# An antibody Fv against a Chryseobacterium sorting domain protein

An isoleucine stood out at this site: a greasy side chain in a loop otherwise rich in charges. It belonged to our target, a T9SS type A sorting domain-containing protein from Chryseobacterium. Nothing here was measured; every structure and every effect was predicted.

The target sequence: MENKAYVNANRDGFIISNKNNSNQFEYSILSIDGKEITKGFTNYNKNIDLSKFRKGTYIFRFKNEKGVLESVKIARQ

The starting Fv: VH: EVQLVQSGAEVKKPGASVKVSCKASGYTFTKYFMHWVRQAPGQGLEWIGGINPESGETKYRQKFQGRVTMTADTSTSTVYMELSSLRSEDTAVYYCARTDFDEETNIYRLAPGVWGQGTLVTVSS VL: DVQVTQSPSSLSASVGDRVTITCRSSQSLYAFFGIRRLSWYLHKPGKAPQLLIYEASNRASGVPDRFSGSGSGTDFTLTISSLQPEDFATYYCMQTGNGQWTFGQGTKVEIK

Backbone model:
């Protein structure tokens, strides 16, 4: 199993780490009740900017390189 | 073993408030969202809202907005739901329910999978 | 609010029967990546609800293979391939679209 590490937001950004690739992936950001706030594309190992979000908890959903959905609790501080 | 243990049954008059507790054990309390769902006699299930115990952030079903308050006490691993301005139609069994989270994969699911035993709240004059 | 309506409201069946319950949403529950914002619960009197299926087709941990979910858009189905004595219960679908969660009215499965 590849070791994936997710770096939680330091203040208003975070990174999804992948040791083996920096491939693009599609993501969605949800509020805690499941409402979709935004969606887009980014890359592994690239900072994901949350500076325009209201402070609070969000769910970051993305499809990994194997086609499997993953989610991570993230905070906009 | 993961457990959610709720406070006991309550009898209230119309116009009063009720505060139901839900004590969690067997897992990291702040990693999971908690939700409240009720079932009135002869009725189906109804979602009330949810809370992130880590931050205290809440989301409520619109029909309960203004009457419900959810709070969390991390020192006791307990979530509370307070419903005010009670009416007879608020008579129901109230459940707390935790969302699923796989600590190994960090997957959050937006479907509660662990439930408390339920608390009967009866509102009668 | 997104409404979900179950059919039938009740049914009578025997052990070993194949049972199908449908859930129809007033709005599409499709999200990007093909995620379907629909879950199924089993509920018995005096017990807490039990999650069976999440995201339309995924069995929750410990749920027997006889339970399966399918569907997309507005139409979803829970199937019990061979009904067992412990499966007599009320079944609910639940949607999480638009951040306001709603349950169907329930389908009571009774012994024939």
């Amino acid at each position: 199993m590849e070791n994936k590490a997710y770096v939680n937001a330091n203040r208003d950004g975070f990174i999804i780490s992948n040791k083996n690739n920096s491939n693009q992936f599609e993501y969605s950001i949800l509020s805690i009740d499941g409402k979709e706030i935004t969606k887009g594309f980014t890359n592994y190992n690239k900072n994901i900017d949350l500076s325009k979000f209201r402070k609070g908890t969000y769910i970051f959903r993305f499809k990994n390189e194997k086609g499997v959905l993953e989610s991570v609790k993230i905070a906009r501080q | 073993e993961v457990q959610l243990v709720q406070s006991g049954a309550e009898v209230k008059k119309p116009g009063a408030s009720v505060k139901v507790s839900c004590k969690a054990s067997g897992y990291t309390f702040t990693k999971y969202f908690m939700h409240w769902v009720r079932q009135a006699p002869g009725q189906g299930l109804e979602w009330i809202g949810g809370i992130n115990p880590e931050s205290g952030e809440t989301k409520y079903r619109q029909k309960f907005q203004g009457r419900v308050t959810m709070t969390a006490d991390t020192s006791t691993s307990t979530v509370y739901m307070e419903l005010s301005s009670l009416r007879s139609e608020d008579t129901a069994v109230y459940y707390c329910a935790r969302t699923d989270f796989d600590e190994e994969t960090n997957i959050y699911r937006l479907a509660p999978g662990v439930w408390g035993q339920g608390t009967l709240v009866t509102v009668s004059s | 609010d997104v409404q979900v309506t179950q059919s039938p409201s009740s049914l009578s069946a025997s052990v070993g029967d194949r049972v199908t319950i449908t859930c129809r949403s007033s709005q599409s529950l499709y999200a990007f990546f093909g995620i379907r914002r629909l879950s199924w619960y089993l509920h018995k009197p005096g017990k807490a609800p039990q999650l069976l299926i999440y995201e339309a087709s995924n069995r929750a941990s410990g749920v027997p293979d006889r339970f399966s979910g399918s569907g997309s858009g507005t139409d979803f189905t829970l199937t019990i391939s061979s009904l067992q004595p412990e499966d007599f219960a009320t079944y609910y679908c639940m949607q999480t679209g638009n951040g306001q969660w709603t349950f169907g009215q329930g389908t009571k499965v009774e012994i024939k």

Binder residues carry H: or L: for the heavy or light chain, and target residues have no prefix. Numbering is sequential along each chain. Each candidate was built on, and compared with, the best design so far, which I'll call the template.

## Loops of both chains

The first candidate combined H:Asn52 to Ser, H:Tyr108 to Arg and L:Gly99 to Ile, and here was the deal: it was predicted to bind worse. Neither it nor the template had a reliable pose, so contacts could not explain the effect of these CDR-H2, CDR-H3 and CDR-L3 mutations.

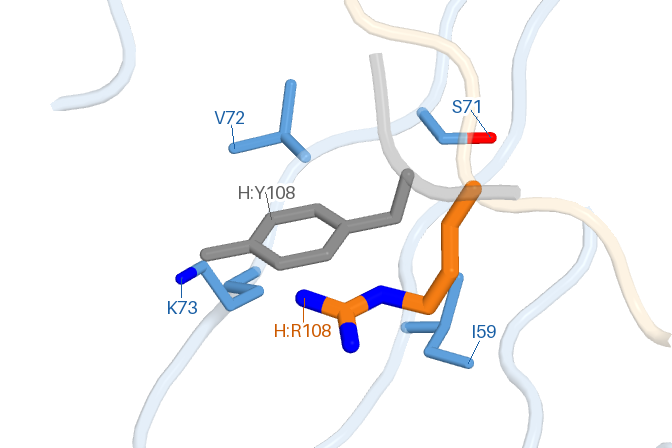
H:Tyr108 to Arg, old side chain gray and new orange, with the target's Ile59, Ser71, Val72 and Lys73 in blue. Each close-up shows one of several predicted models, with close polar atoms joined by dashes; only those that persist from model to model count as bonds in the text.

When L:Arg37 to Lys was modeled, the complex was about as stable as before. This CDR-L1 lysine kept the positive charge and hydrogen-bonded to the backbone of Gly34, but the template offered no dependable pose for comparison.

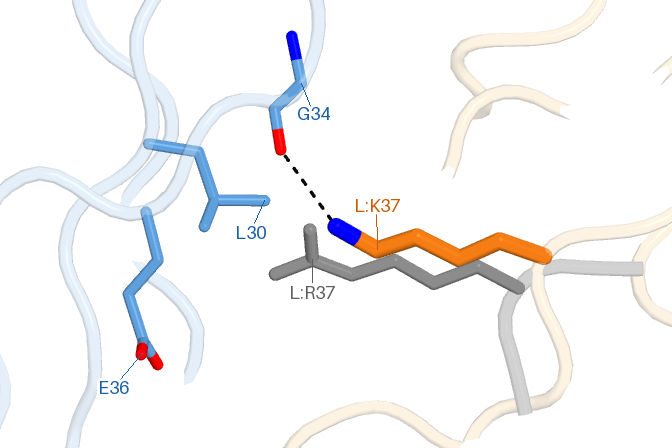
L:Arg37 to Lys, with Leu30, Gly34 and Glu36.

H:Tyr108 to Ile gave a binder likely on par with the template. CDR-H3 traded an aromatic ring for a branched hydrocarbon, and the docking remained uncertain.

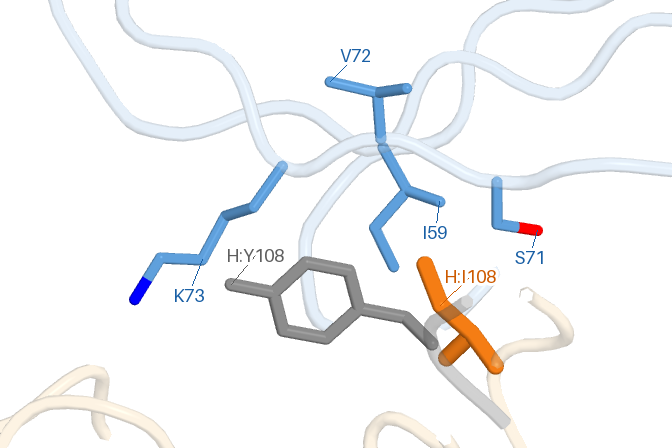
H:Tyr108 to Ile, with Ile59, Ser71 and Lys73.

With L:Asn98 to Glu in place, predicted binding stayed level. The added negative charge in CDR-L3 left the pose unresolved.

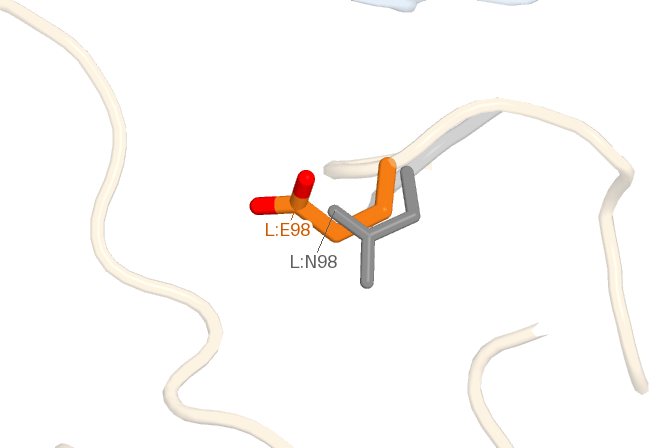
L:Asn98 to Glu, with no target residue near enough to draw.

L:Ile35 to Leu was evaluated next, and was expected to bind about as strongly as the template. This exchange of isomers in CDR-L1 produced no trustworthy pose either, and the starting design remained the template.

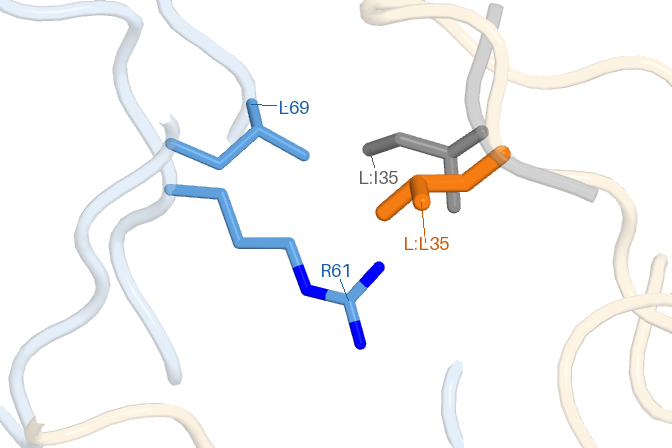
L:Ile35 to Leu, with Arg61 and Leu69.

## CDR-H3 and CDR-L1

So what about H:Leu110 to Phe? It was predicted to bind far better, and became the template. The complex now had a well-defined pose, with this CDR-H3 ring lying against Asp33 and Gly34. Glycine leaves its backbone exposed, and a flat ring plausibly covered that surface better than a branched leucine.

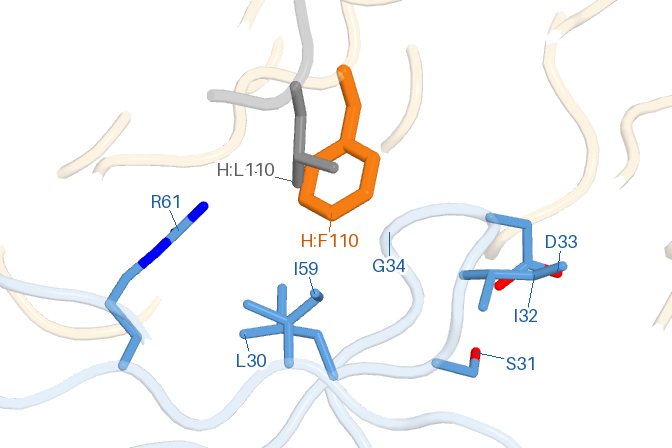
H:Leu110 to Phe, with Leu30 through Gly34, Ile59 and Arg61.

When L:Ala31 to Lys was modeled, the complex was destabilized. The CDR-L1 alanine had grazed Glu36, yet lysine found no lasting partner despite its complementary charge. H:Phe110 gained Leu30, but L:Arg37 came near the like-charged Arg61. Backbone hydrogen bonds were also lost, from H:Asn106 and H:Tyr108 to Ser71 and from L:Phe32 to Glu36, which may explain the drop.

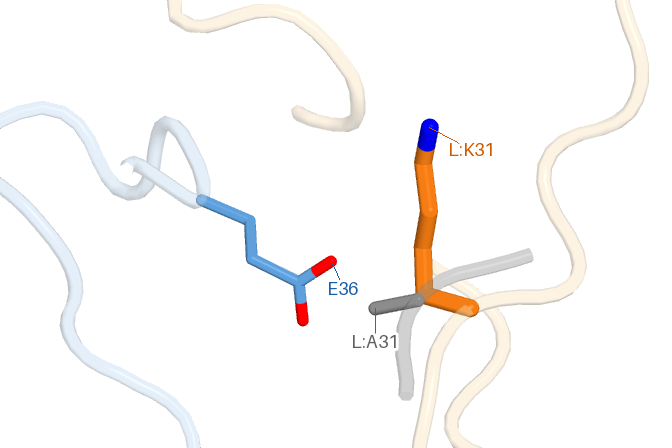
L:Ala31 to Lys, with Glu36.

H:Thr105 to Val likely left binding on par with the template, which was kept. Both side chains only brushed Leu69 and Glu70, so this CDR-H3 hydroxyl apparently mattered little.

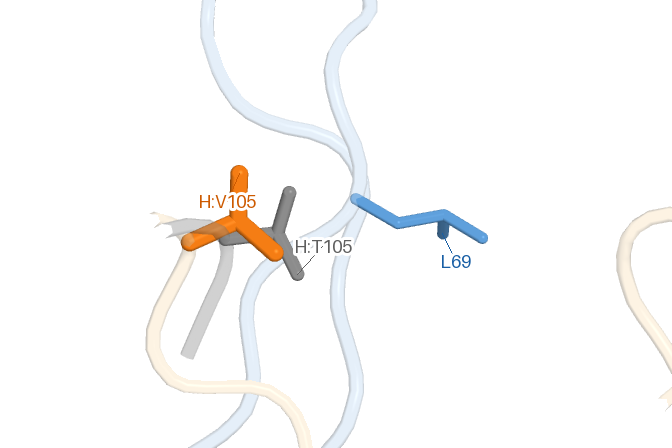
H:Thr105 to Val, with Leu69.

With H:Tyr108 to Phe, H:Phe110 to Arg and L:Ala31 to Ile in place, predicted binding fell steeply, and no reliable pose remained. In the template, H:Tyr108 had rested on Ile59 and Lys73 and made backbone hydrogen bonds to Arg61 and Ser71. Losing the H:Phe110 ring over Asp33 and Gly34 was a natural suspect, though that mutation was not tested alone.

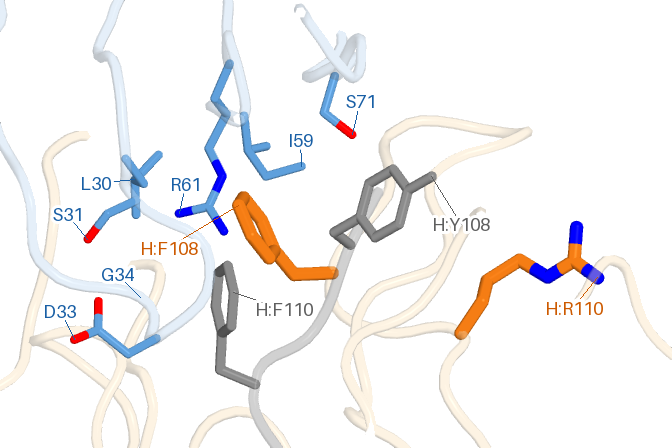
H:Tyr108 to Phe and H:Phe110 to Arg, laid onto the template's pose, with Asp33, Gly34, Ile59, Arg61 and Ser71.

## Around the first loop of each chain

Evaluated together, H:Phe33 to Tyr, H:Tyr108 to Trp and L:Ile35 to Asp gave far weaker predicted binding. The pose shifted: the CDR-H1 ring kept Ile32 but exchanged Ile59 and Lys73 for Asp33, while the tryptophan lay against Ile32 and Ile59. L:Asp35 replaced packing against Arg61 with a salt bridge. Meanwhile Lys73 lost its bonds to H:Thr30 and H:Glu54, and Thr57 its bond to H:Asn52. Perhaps the larger rings did not fit the old arrangement.

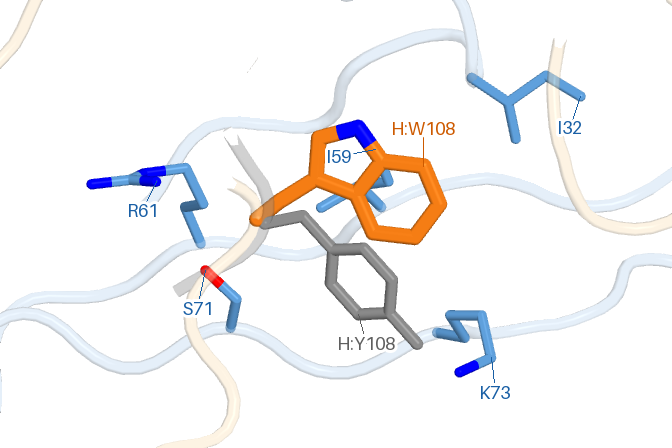
H:Tyr108 to Trp, with Ile32, Ile59, Arg61 and Lys73.

Here was the story with L:Phe33 to Asp: it was predicted to bind worse. This CDR-L1 ring had spread across Glu26, Tyr27, Arg61, Phe62, Lys63 and Leu69. Aspartate held only Arg61, with a salt bridge, and sat near the like-charged Glu36. An ion pair apparently could not replace broad packing, even on a patch this charged.

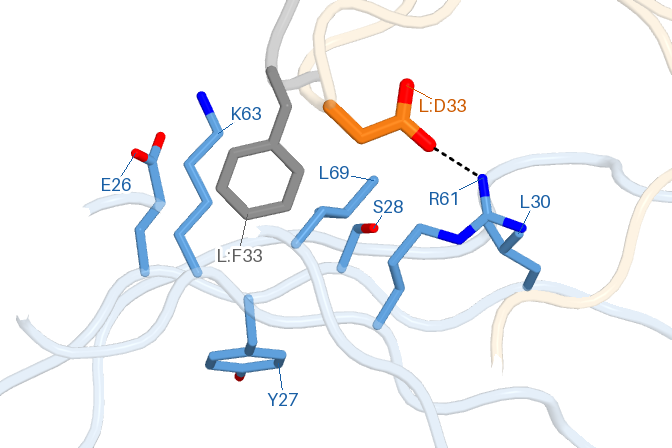
L:Phe33 to Asp, with Glu26, Tyr27, Arg61, Lys63 and Leu69.

When H:Phe33 to Leu, H:Phe101 to Ser and L:Arg37 to Ser were modeled, the complex was greatly destabilized, and its pose became uncertain. H:Phe33 had pressed against Ile32, Ile59 and Lys73, whereas H:Phe101 merely skimmed Ser71 and L:Arg37 skimmed Gly34. That suggested the CDR-H1 ring was the costliest loss, without proving it.

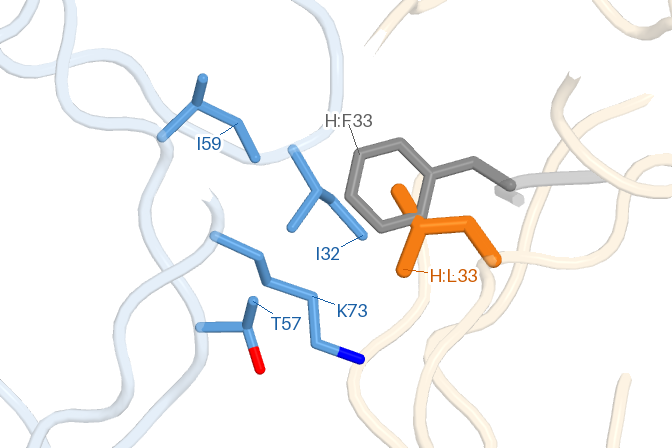
H:Phe33 to Leu, with Ile32, Thr57, Ile59 and Lys73.

H:Lys31 to Trp gave a binder likely looser than the template. The CDR-H1 lysine had hardly reached Lys73, while tryptophan packed against both it and Thr57. But the pose moved, H:Phe33 left Ile59 and Lys73, and H:Thr30 lost its backbone hydrogen bond to Lys73. The new contacts seemed to come at the expense of better ones.

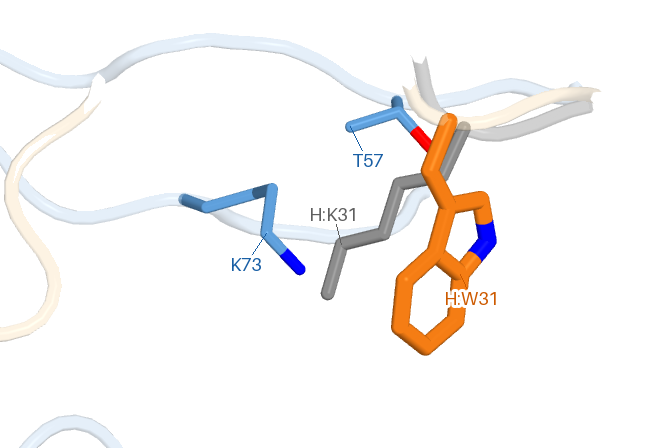
H:Lys31 to Trp, the old binder laid onto the new pose, with Thr57 and Lys73.

## CDR-H2 and the target's strands

With H:Asn52 to Asp in place, predicted binding rose, and this candidate became the template. Aspartate kept asparagine's hydrogen bond to Thr57, packed against Ile32 and Thr57, and added a salt bridge to Lys73. It probably helped by supplying a complementary charge with almost no change in shape.

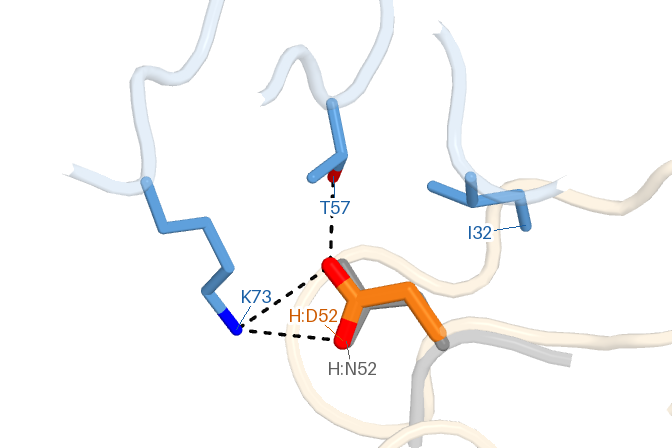
H:Asn52 to Asp, with Ile32, Thr57 and Lys73.

H:Asp52 to Asn, H:Glu54 to Asp and L:Ala31 to Thr were evaluated together, and the candidate was expected to bind far more weakly. Both CDR-H2 positions lost their salt bridges to Lys73, one by losing its charge, the other presumably by losing reach. The threonine packed against Glu36, evidently without making up the difference.

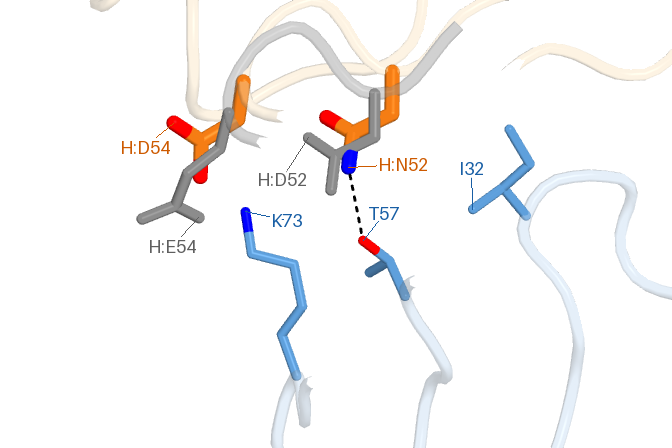
H:Asp52 to Asn and H:Glu54 to Asp, with Ile32, Thr57 and Lys73.

And the deal with H:Glu57 to Asp, H:Pro112 to Leu and L:Ala31 to Arg? This candidate was predicted to bind better, and all three mutations entered the template. The shorter CDR-H2 acid kept its contact with Gly56 and its hydrogen bond to the Thr57 backbone, and gained a salt bridge to Arg54. L:Arg31 leaned on Glu36, as the earlier lysine had not, while H:Leu112 in CDR-H3, like the proline, made no stable contact. Elsewhere, H:Phe110 reached Leu30 and L:Arg37 hydrogen-bonded to the Gly34 backbone. No single mutation could be given the credit.

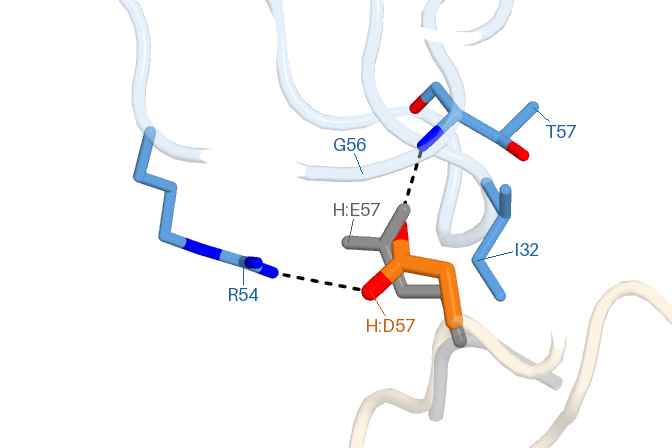
H:Glu57 to Asp, with Arg54, Gly56 and Thr57.

When H:Tyr108 to Asn was modeled, the stability of the complex was essentially unaffected, and the template stayed. Packing against Ile59 disappeared but the backbone hydrogen bond to Arg61 survived, suggesting that the main chain mattered more here than the ring.

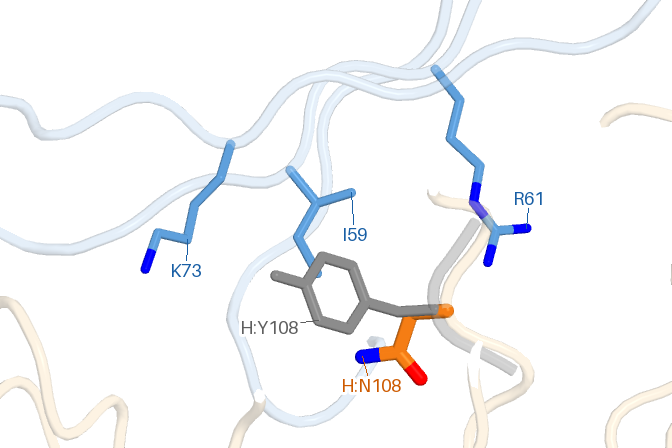
H:Tyr108 to Asn, with Ile59, Arg61 and Lys73.

## The whole interface

The best design carried H:Asn52 to Asp, H:Glu57 to Asp, H:Leu110 to Phe, H:Pro112 to Leu and L:Ala31 to Arg. It was predicted to bind far better than the start, with a confidently modeled interface.

Its sequence: VH: EVQLVQSGAEVKKPGASVKVSCKASGYTFTKYFMHWVRQAPGQGLEWIGGIDPESGDTKYRQKFQGRVTMTADTSTSTVYMELSSLRSEDTAVYYCARTDFDEETNIYRFALGVWGQGTLVTVSS VL: DVQVTQSPSSLSASVGDRVTITCRSSQSLYRFFGIRRLSWYLHKPGKAPQLLIYEASNRASGVPDRFSGSGSGTDFTLTISSLQPEDFATYYCMQTGNGQWTFGQGTKVEIK

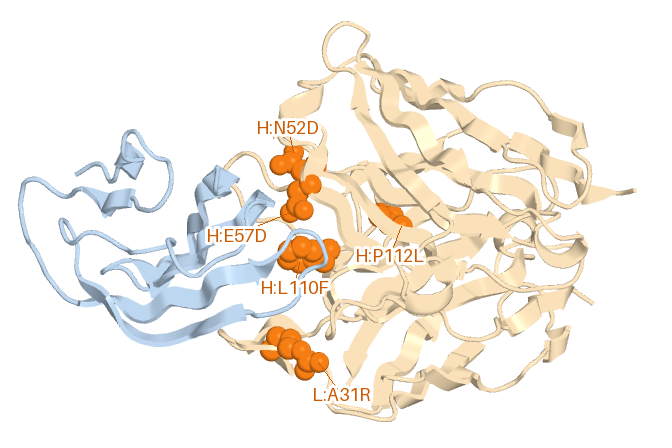
The final complex, target pale blue and binder pale orange, with side chains that differ from the start as orange spheres.

So what did this target want? The predictions favored phenylalanines on its broad surfaces: H:Phe110 over Asp33 and Gly34, L:Phe33 across the strands around Arg61 and, on less direct evidence, H:Phe33 against Ile32 and Ile59. They also favored acids in CDR-H2, with H:Asp52 and the longer H:Glu54 meeting Lys73 and H:Asp57 meeting Arg54, although only H:Asp52 was tested alone. CDR-H3 added backbone hydrogen bonds to Arg61 and Ser71, and tolerated some side-chain changes at H:Thr105 and H:Tyr108.

The predictions argued against trading the L:Phe33 ring for a salt bridge, adding bulk in CDR-H1 that displaced the pose, and assuming that a charge would pair up simply because an opposite one lay nearby.